Client: The target is a bacterial YgiT-type zinc finger protein.

Target sequence: MKCIICHGDNIQMTMIQETLKIENDLVYVPISIPVCRNCGERYYDRKTMRFLEQLYQTLRKEKQMNLQEIGKILLYSCDNVQSELNQIRSHL

Starting minibinder: SMYTRRYVRQGLKFAKAGALTKELAEEYRLELEEMKRNPDFRKELKNEEFRKSVEELERFIERVMRAN

Predicted structure:
């Protein structure tokens, strides 16, 4: 099959980390799906899409034992961003 | 939901690339019928942009299914 985006002939089963965003959490789901190795287009069949939907709904209601915490999501102070950008241009 | 929006977007990509076969179109048609039975999907259709995407995909499917 040729890629529907770039028309390349290099679509291979590839392990990817599908990202589910649940409130302020990111959940990475390792799945093996066809991926165009030229442009990165991912191909999802009905089974994979339904699995991801069911998993999303389960995790939204309550988290399960199959999760491992691997990091944190942090927010940089928005008050500092503009001030710090201005300081860079102001310092000679 | 993530599933429904991504599924519709992928279907449109296949259709616009001229890669929507009768077999694939029938799969999308059946899944869209199942999605419409879900009240959450009906709520998502209130979003005009998503609703237009679903309608566009349905028009592609109908054209492919009518072709001999």
């Amino acid at each position: 099959m040729k890629c529907i985006i770039c028309h390349g002939d290099n679509i291979q089963m590839t392990m990817i980390q599908e990202t589910l965003k649940i409130e302020n959490d990111l959940v990475y789901v390792p799945i093996s799906i066809p991926v165009c190795r030229n442009c990165g287009e991912r191909y999802y069949d009905r089974k994979t899409m339904r699995f991801l939907e069911q998993l999303y709904q389960t995790l939204r209601k309550e988290k399960q034992m199959n999760l491992q915490e691997i990091g944190k999501i942090l927010l940089y102070s928005c008050d500092n961003v503009q001030s710090e950008l201005n300081q860079i241009r102001s310092h000679l | 939901s993530m599933y429904t929006r991504r599924y519709v977007r992928q279907g449109l990509k296949f259709a616009k690339a001229g890669a929507l076969t009768k077999e694939l179109a029938e799969e999308y048609r059946l899944e869209l019928e199942e999605m419409k039975r879900n009240p959450d999907f009906r709520k998502e259709l209130k979003n005009e942009e998503f609703r237009k995407s679903v309608e566009e995909l349905e028009r592609f499917i109908e054209r492919v299914m009518r072709a001999n």

Consultant: Every structure and binding outcome here is a prediction, with no measurement behind it.

Client: Consider R6K+Q10Y, in the binder's first helix. Does it raise, lower, or preserve binding?

Consultant: It lowers predicted binding sharply, leaving no reliable placement for the binder. In the starting design, R6 forms a salt bridge with target E18 and contacts target Y44 and M49, while Q10 hydrogen-bonds to Y44's backbone. Bulky tyrosine may be unable to replace that bond, but either substitution could be responsible.

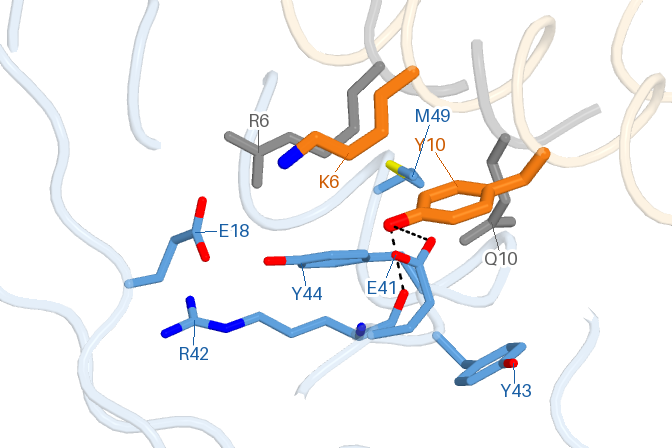
R6K+Q10Y near target E18, Y43 and Y44, with old side chains gray, new ones orange and target residues blue. In every panel, a dashed line is a polar contact in that particular model; the discussion ignores those that don't recur across predictions.

Client: Does A17Y hurt the binder's binding?

Consultant: Yes, it is predicted to hurt, and the docking becomes uncertain. Binder A17, farther along the first helix, rests against target I4. I infer that this spot has room for a methyl group but not a large ring.

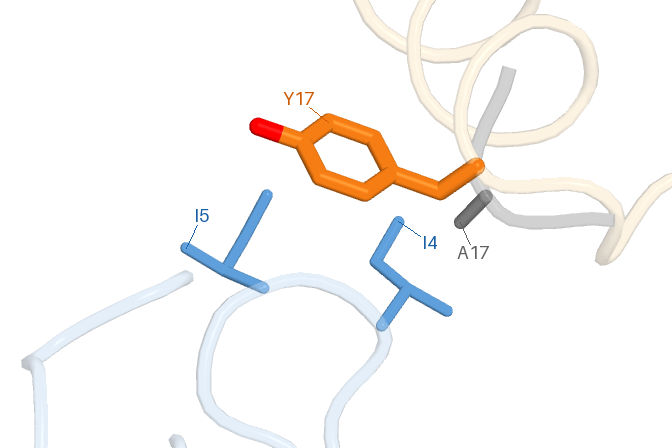
A17Y beside target I4 and I5.

Client: Is S1L something I'd regret ordering, binding-wise?

Consultant: No, predicted binding improves greatly. At the binder's tip, serine's hydrogen bond to target E53 gives way to leucine lying against that residue, and binder T4 gains a backbone hydrogen bond to it. Even glutamate has a nonpolar stem, and covering it may seat the helix better. The design with L1 becomes the best design so far.

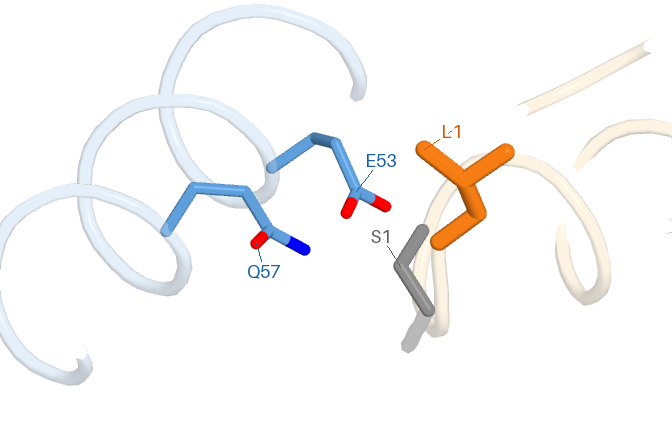
S1L with target E53 and Q57.

Client: Consider R6N+Q10Y on that design. Which way does binding go?

Consultant: Far down in the prediction, with no dependable pose. Both binder R6's salt bridge to target E18 and Q10's bond to the target's Y44 backbone are at stake again. Q10Y is common to both unfavorable pairs, which makes it a suspect without isolating it.

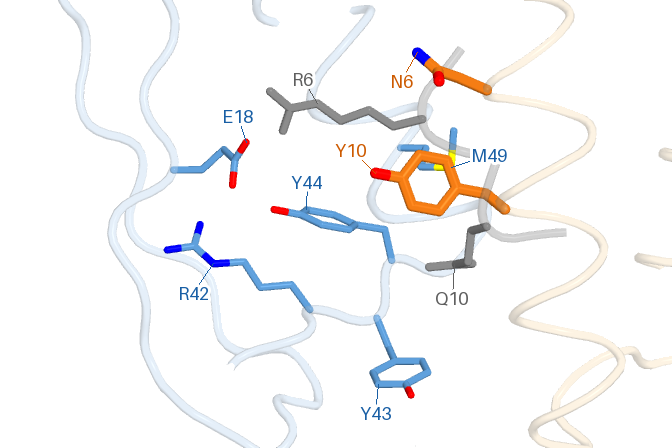
R6N+Q10Y near target E18, Y43 and Y44.

Client: Does Y3N+K13W+F14W+A17Y hurt binding?

Consultant: Yes, badly, according to the model, which cannot settle on a complex. Binder Y3 normally hydrogen-bonds to target E18 and lies against L20, L52 and E53, a span too wide for asparagine. The other substitutions put large rings at positions facing target I4, possibly crowding it, and A17Y is already unfavorable alone.

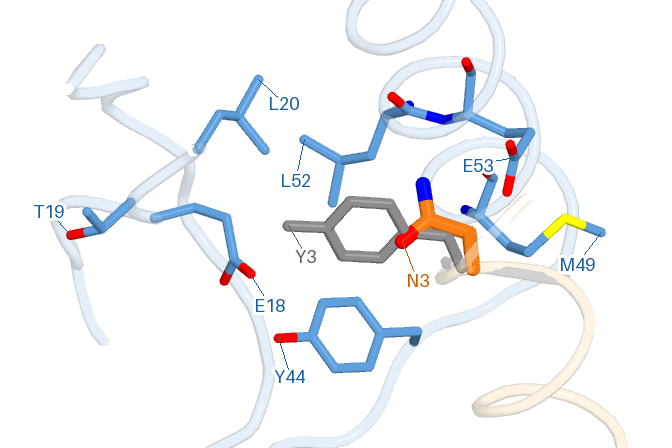
Y3N, laid onto the earlier design's pose, among target E18, L20, L52 and E53.

Client: Would I regret ordering M2P+A19Q?

Consultant: No, it improves predicted binding. Binder P2 keeps methionine's contact with target Y56, though it loses a backbone hydrogen bond to E53. Proline often suits the start of a helix. In the binder's loop, A19 only grazes target I4, whereas Q19 reaches target K2 and hydrogen-bonds to its backbone. Either could supply the gain, and both carry forward.

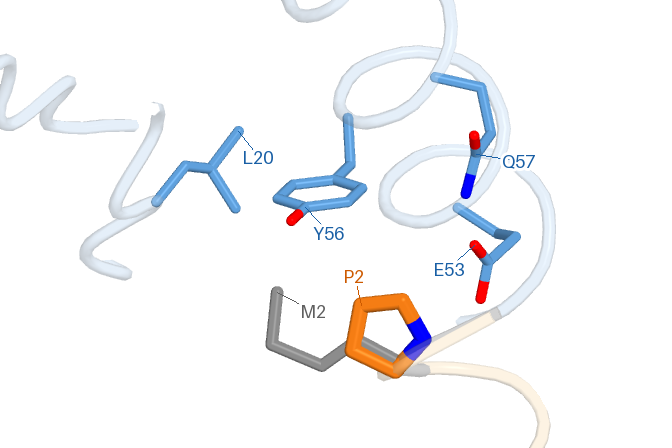
M2P with target E53, Y56 and Q57.

Client: Consider E27D+L30A, in the second helix. Is binding raised, lowered, or preserved?

Consultant: Preserved, by prediction. Binder E27 leans on target R46, and the shorter aspartate hardly reaches it. Position 30 only brushes R46 with either side chain. These contacts seem peripheral, and the pair is not kept.

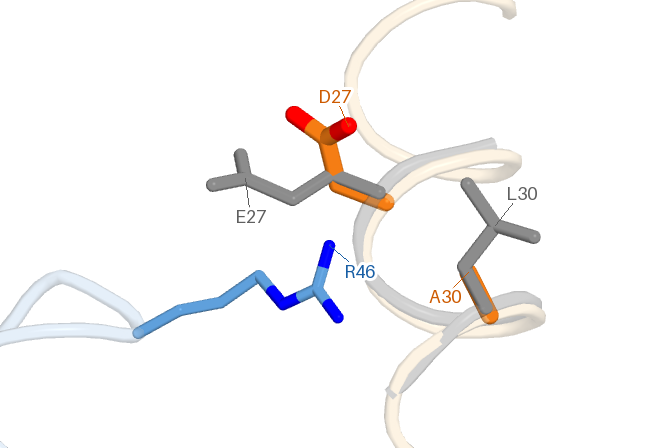
E27D+L30A beside target R46.

Client: Does L30A alone hurt?

Consultant: No, computed binding is essentially unchanged. Leucine and alanine both skim target R46, so the larger side chain apparently adds little there. The best design so far stays as it is.

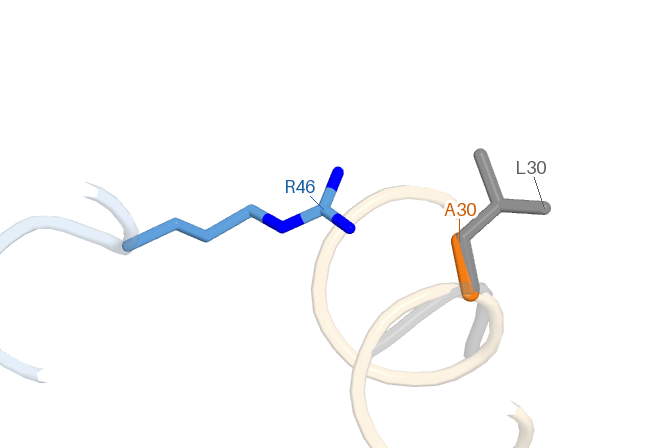
L30A beside target R46.

Client: Is K13N+E27I+L30V+E31D an order I'd regret?

Consultant: Probably; predicted binding gets worse. Binder N13 still touches target I4 and I5 but lacks lysine's salt bridge to E41. Binder D31 remains against target R46 yet loses glutamate's salt bridges to R46 and R50, while I27 and V30 make no lasting contact. Binder E34 picks up a bridge to R46, but the net loss of charge pairing plausibly explains the decline.

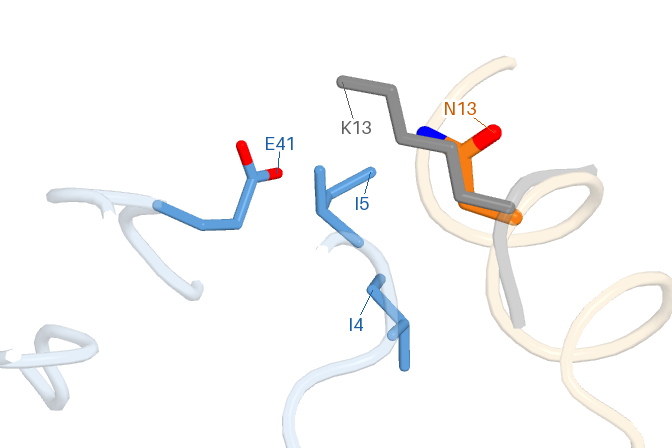
K13N with target I4, I5 and E41.

Client: Consider T4V+L30A. What happens to binding?

Consultant: It is predicted to hold steady. Binder V4 keeps the backbone hydrogen bond to target E53 and trades threonine's side-chain bond for packing, while A30 still brushes target R46. Binder R6 also lets go of target Y44. The threonine hydroxyl seems dispensable, but with no gain, neither substitution is adopted.

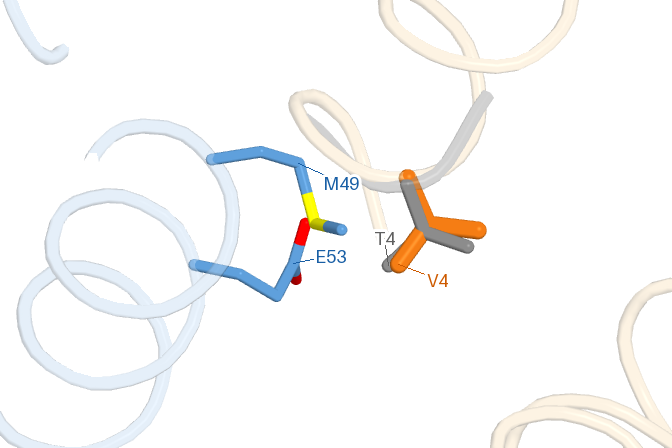
T4V near target M49 and E53.

Client: Does Y3V+Q10M+K13R+F14Q hurt binding?

Consultant: Yes, severely in the prediction, and no trustworthy pose emerges. The binder gives up Y3's ring beside target L20 and L52, and F14's ring against target M1, I4 and Y43. Methionine also cannot reproduce Q10's hydrogen bond, although R13 retains the positive charge. Too much changes at once to single out a cause.

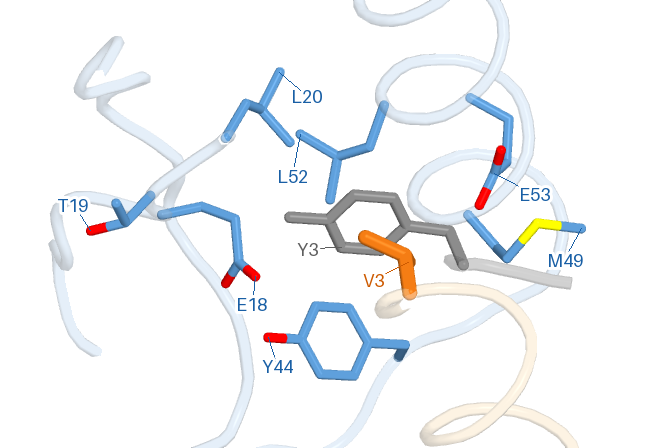
Y3V among target E18, L20, L52 and E53.

Client: Would I regret F14V+Q19K?

Consultant: Probably; modelled binding gets much worse, and the binder's position is unresolved. Valine offers less surface than F14 to target M1, I4 and Y43. Lysine replaces the binder glutamine that bonds to target K2's backbone, and could bring like charges together. Both may contribute.

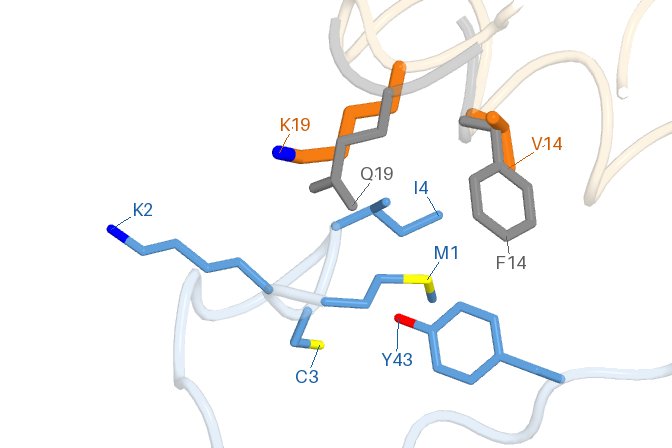
F14V+Q19K near target M1, K2, I4 and Y43.

Client: Consider F14A+E27D+E31R+E34W. Does it raise, lower, or preserve binding?

Consultant: It lowers predicted binding steeply, without a credible docked arrangement. Besides removing the F14 ring, it reverses the charge of binder E31, which pairs with target R46 and R50, and puts tryptophan at the edge of R50. Repulsion from those arginines is plausible, though not isolated.

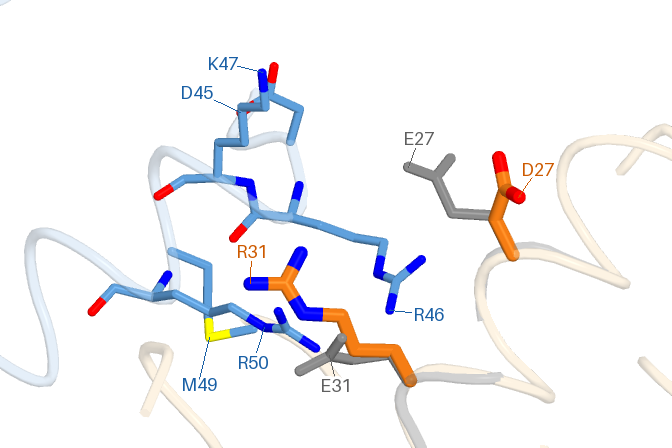
E27D+E31R, laid onto the earlier design's pose, near target R46, M49 and R50.

Client: Does P2S hurt?

Consultant: Yes, the predicted loss is large. Binder P2 sits against target Y56, whereas serine finds no stable partner. Its neighbors suffer too: binder L1 leaves target E53, and Y3 loses target E18 while shifting onto M49. Since methionine also reaches Y56, nonpolar contact there may help hold this end of the helix in place.

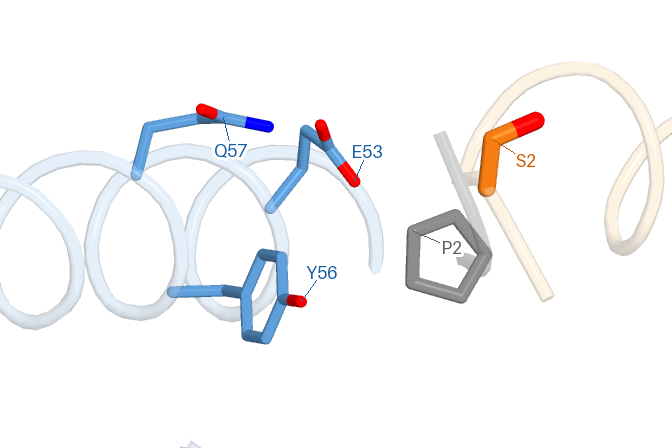
P2S with target E53, Y56 and Q57.

Client: Is F14A by itself something I'd regret?

Consultant: Probably; computed binding gets worse. Binder F14 covers target M1, I4 and Y43, while alanine only just reaches I4. Binder Q10 gains contact with Y43, but apparently cannot make up for a ring covering that nonpolar patch.

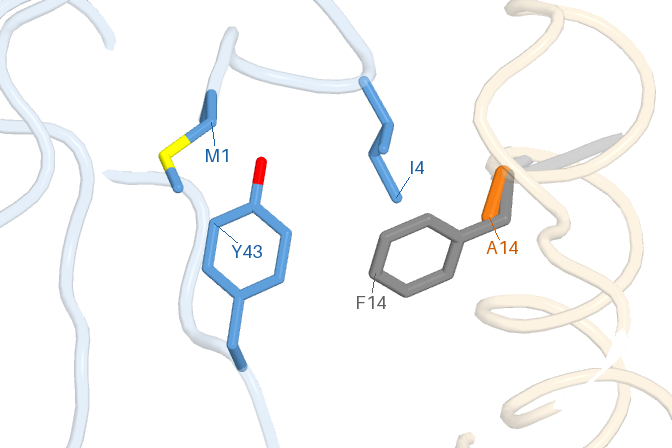
F14A facing target M1, I4 and Y43.

Client: Consider Q10K+F14Y+A17I+E27K. Where does binding end up?

Consultant: Far lower, by prediction. Binder K10 exchanges the bond to target Y44's backbone for a salt bridge to E41 and a bond to R42's backbone. Binder Y14 leaves target M1 and Y43, lying against I4 and I5 and bonding to E41. Binder I17 only skims the target, and K27 loses target R46. The new polar contacts seem a poor trade for the original fit.

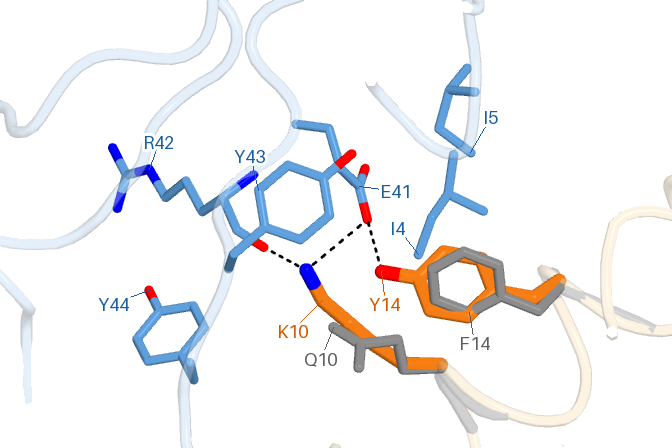
Q10K+F14Y near target I4, E41, Y43 and Y44, with the old binder laid onto the new pose.

Client: Does R6L+K16R+L30A+M35Q hurt binding?

Consultant: No, it is predicted to help. Binder L6 stays against target Y44, giving up arginine's hydrogen bond to it and the salt bridge to E18. Binder Q35 loses methionine's contact with target M49, R16 has no regular partner, and A30 remains marginal. Meanwhile, binder E34 gains salt bridges to target R46 and R50. Those bridges or leucine's nonpolar fit could explain the gain, but no substitution can be credited individually. All four join the best design so far.

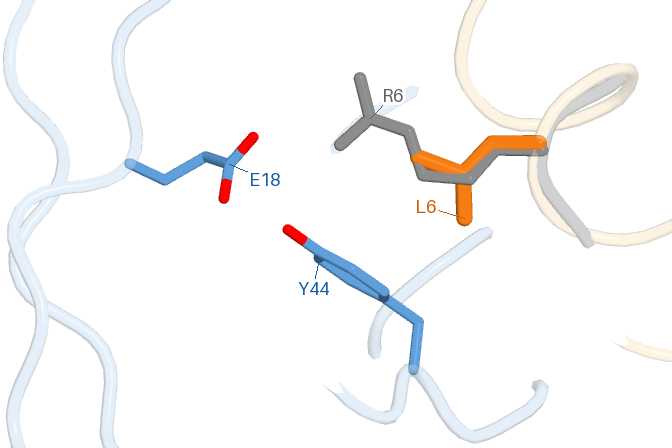
R6L with target E18 and Y44.

Client: Would I regret ordering F14G?

Consultant: Probably; predicted binding gets worse. Glycine gives up target M1 and Y43 and scarcely meets I4, and binder K13 slips off target I5. Glycine can also loosen a helix, but the similar result with alanine points to the missing ring.

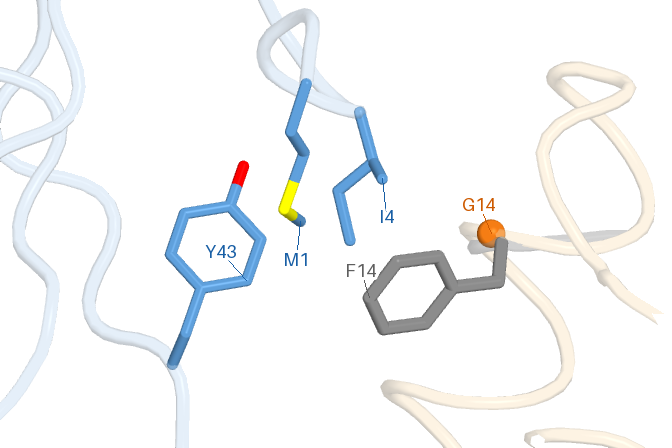
F14G facing target M1, I4 and Y43.

Client: Consider L1H+L6N+E31R+E34A. Does it raise, lower, or preserve binding?

Consultant: It lowers predicted binding drastically, and no convincing pose remains. More polar residues replace the binder leucines against target E53 and Y44. Both glutamates that bridge to target R46 and R50 disappear, one becoming a potentially repelling arginine. Any of these could matter.

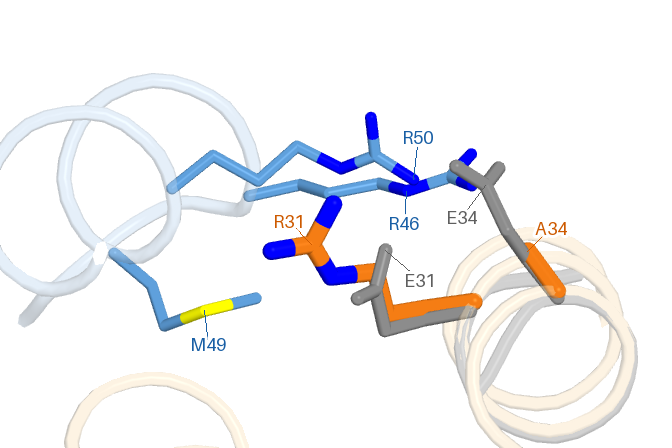
E31R+E34A, laid onto the earlier design's pose, near target R46, M49 and R50.

Client: Which design is best overall?

Consultant: The one carrying S1L+M2P+R6L+K16R+A19Q+L30A+M35Q. It has a confidently modelled interface and is predicted to bind far better than the starting design.

Its sequence: LPYTRLYVRQGLKFARAGQLTKELAEEYRAELEEQKRNPDFRKELKNEEFRKSVEELERFIERVMRAN

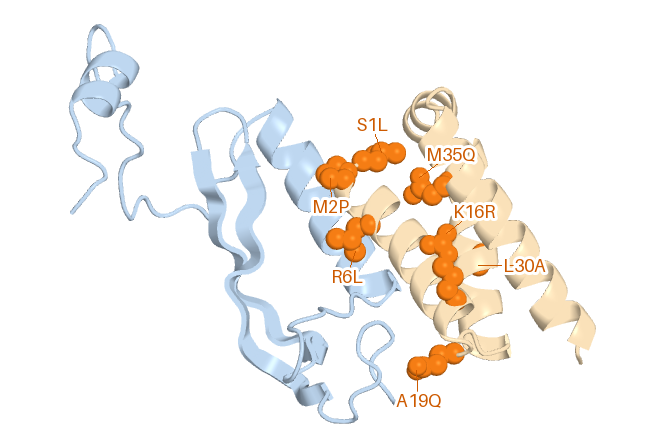
The final complex, with the target pale blue, the binder pale orange and side chains that differ from the start as orange spheres.

Client: What does this target want from a binder?

Consultant: The predictions favor nonpolar contact at both ends of the binder's first helix. At one end, binder L1 lies against target E53 and P2 against Y56. At the other, F14 covers target M1, I4 and Y43, with a small A17 beside I4. Single substitutions support these choices, so avoid serine at binder positions 1 and 2, a tiny residue at 14 and tyrosine at 17.

The remaining preferences are less certain, since they rest on contacts and combined substitutions. Along the helix, the predictions favor binder Y3 spanning target E18, L20 and L52, leucine at 6 against Y44, and Y7 against R46 and M49. They also favor glutamines at binder 10 and 19 to bond with the target backbone at Y44 and K2. For charge pairing, keep binder K13 opposite target E41, and glutamates at 31 and 34 opposite target R46 and R50, avoiding positive charge facing those arginines. Binder positions 4, 27 and 30 appear tolerant of modest changes.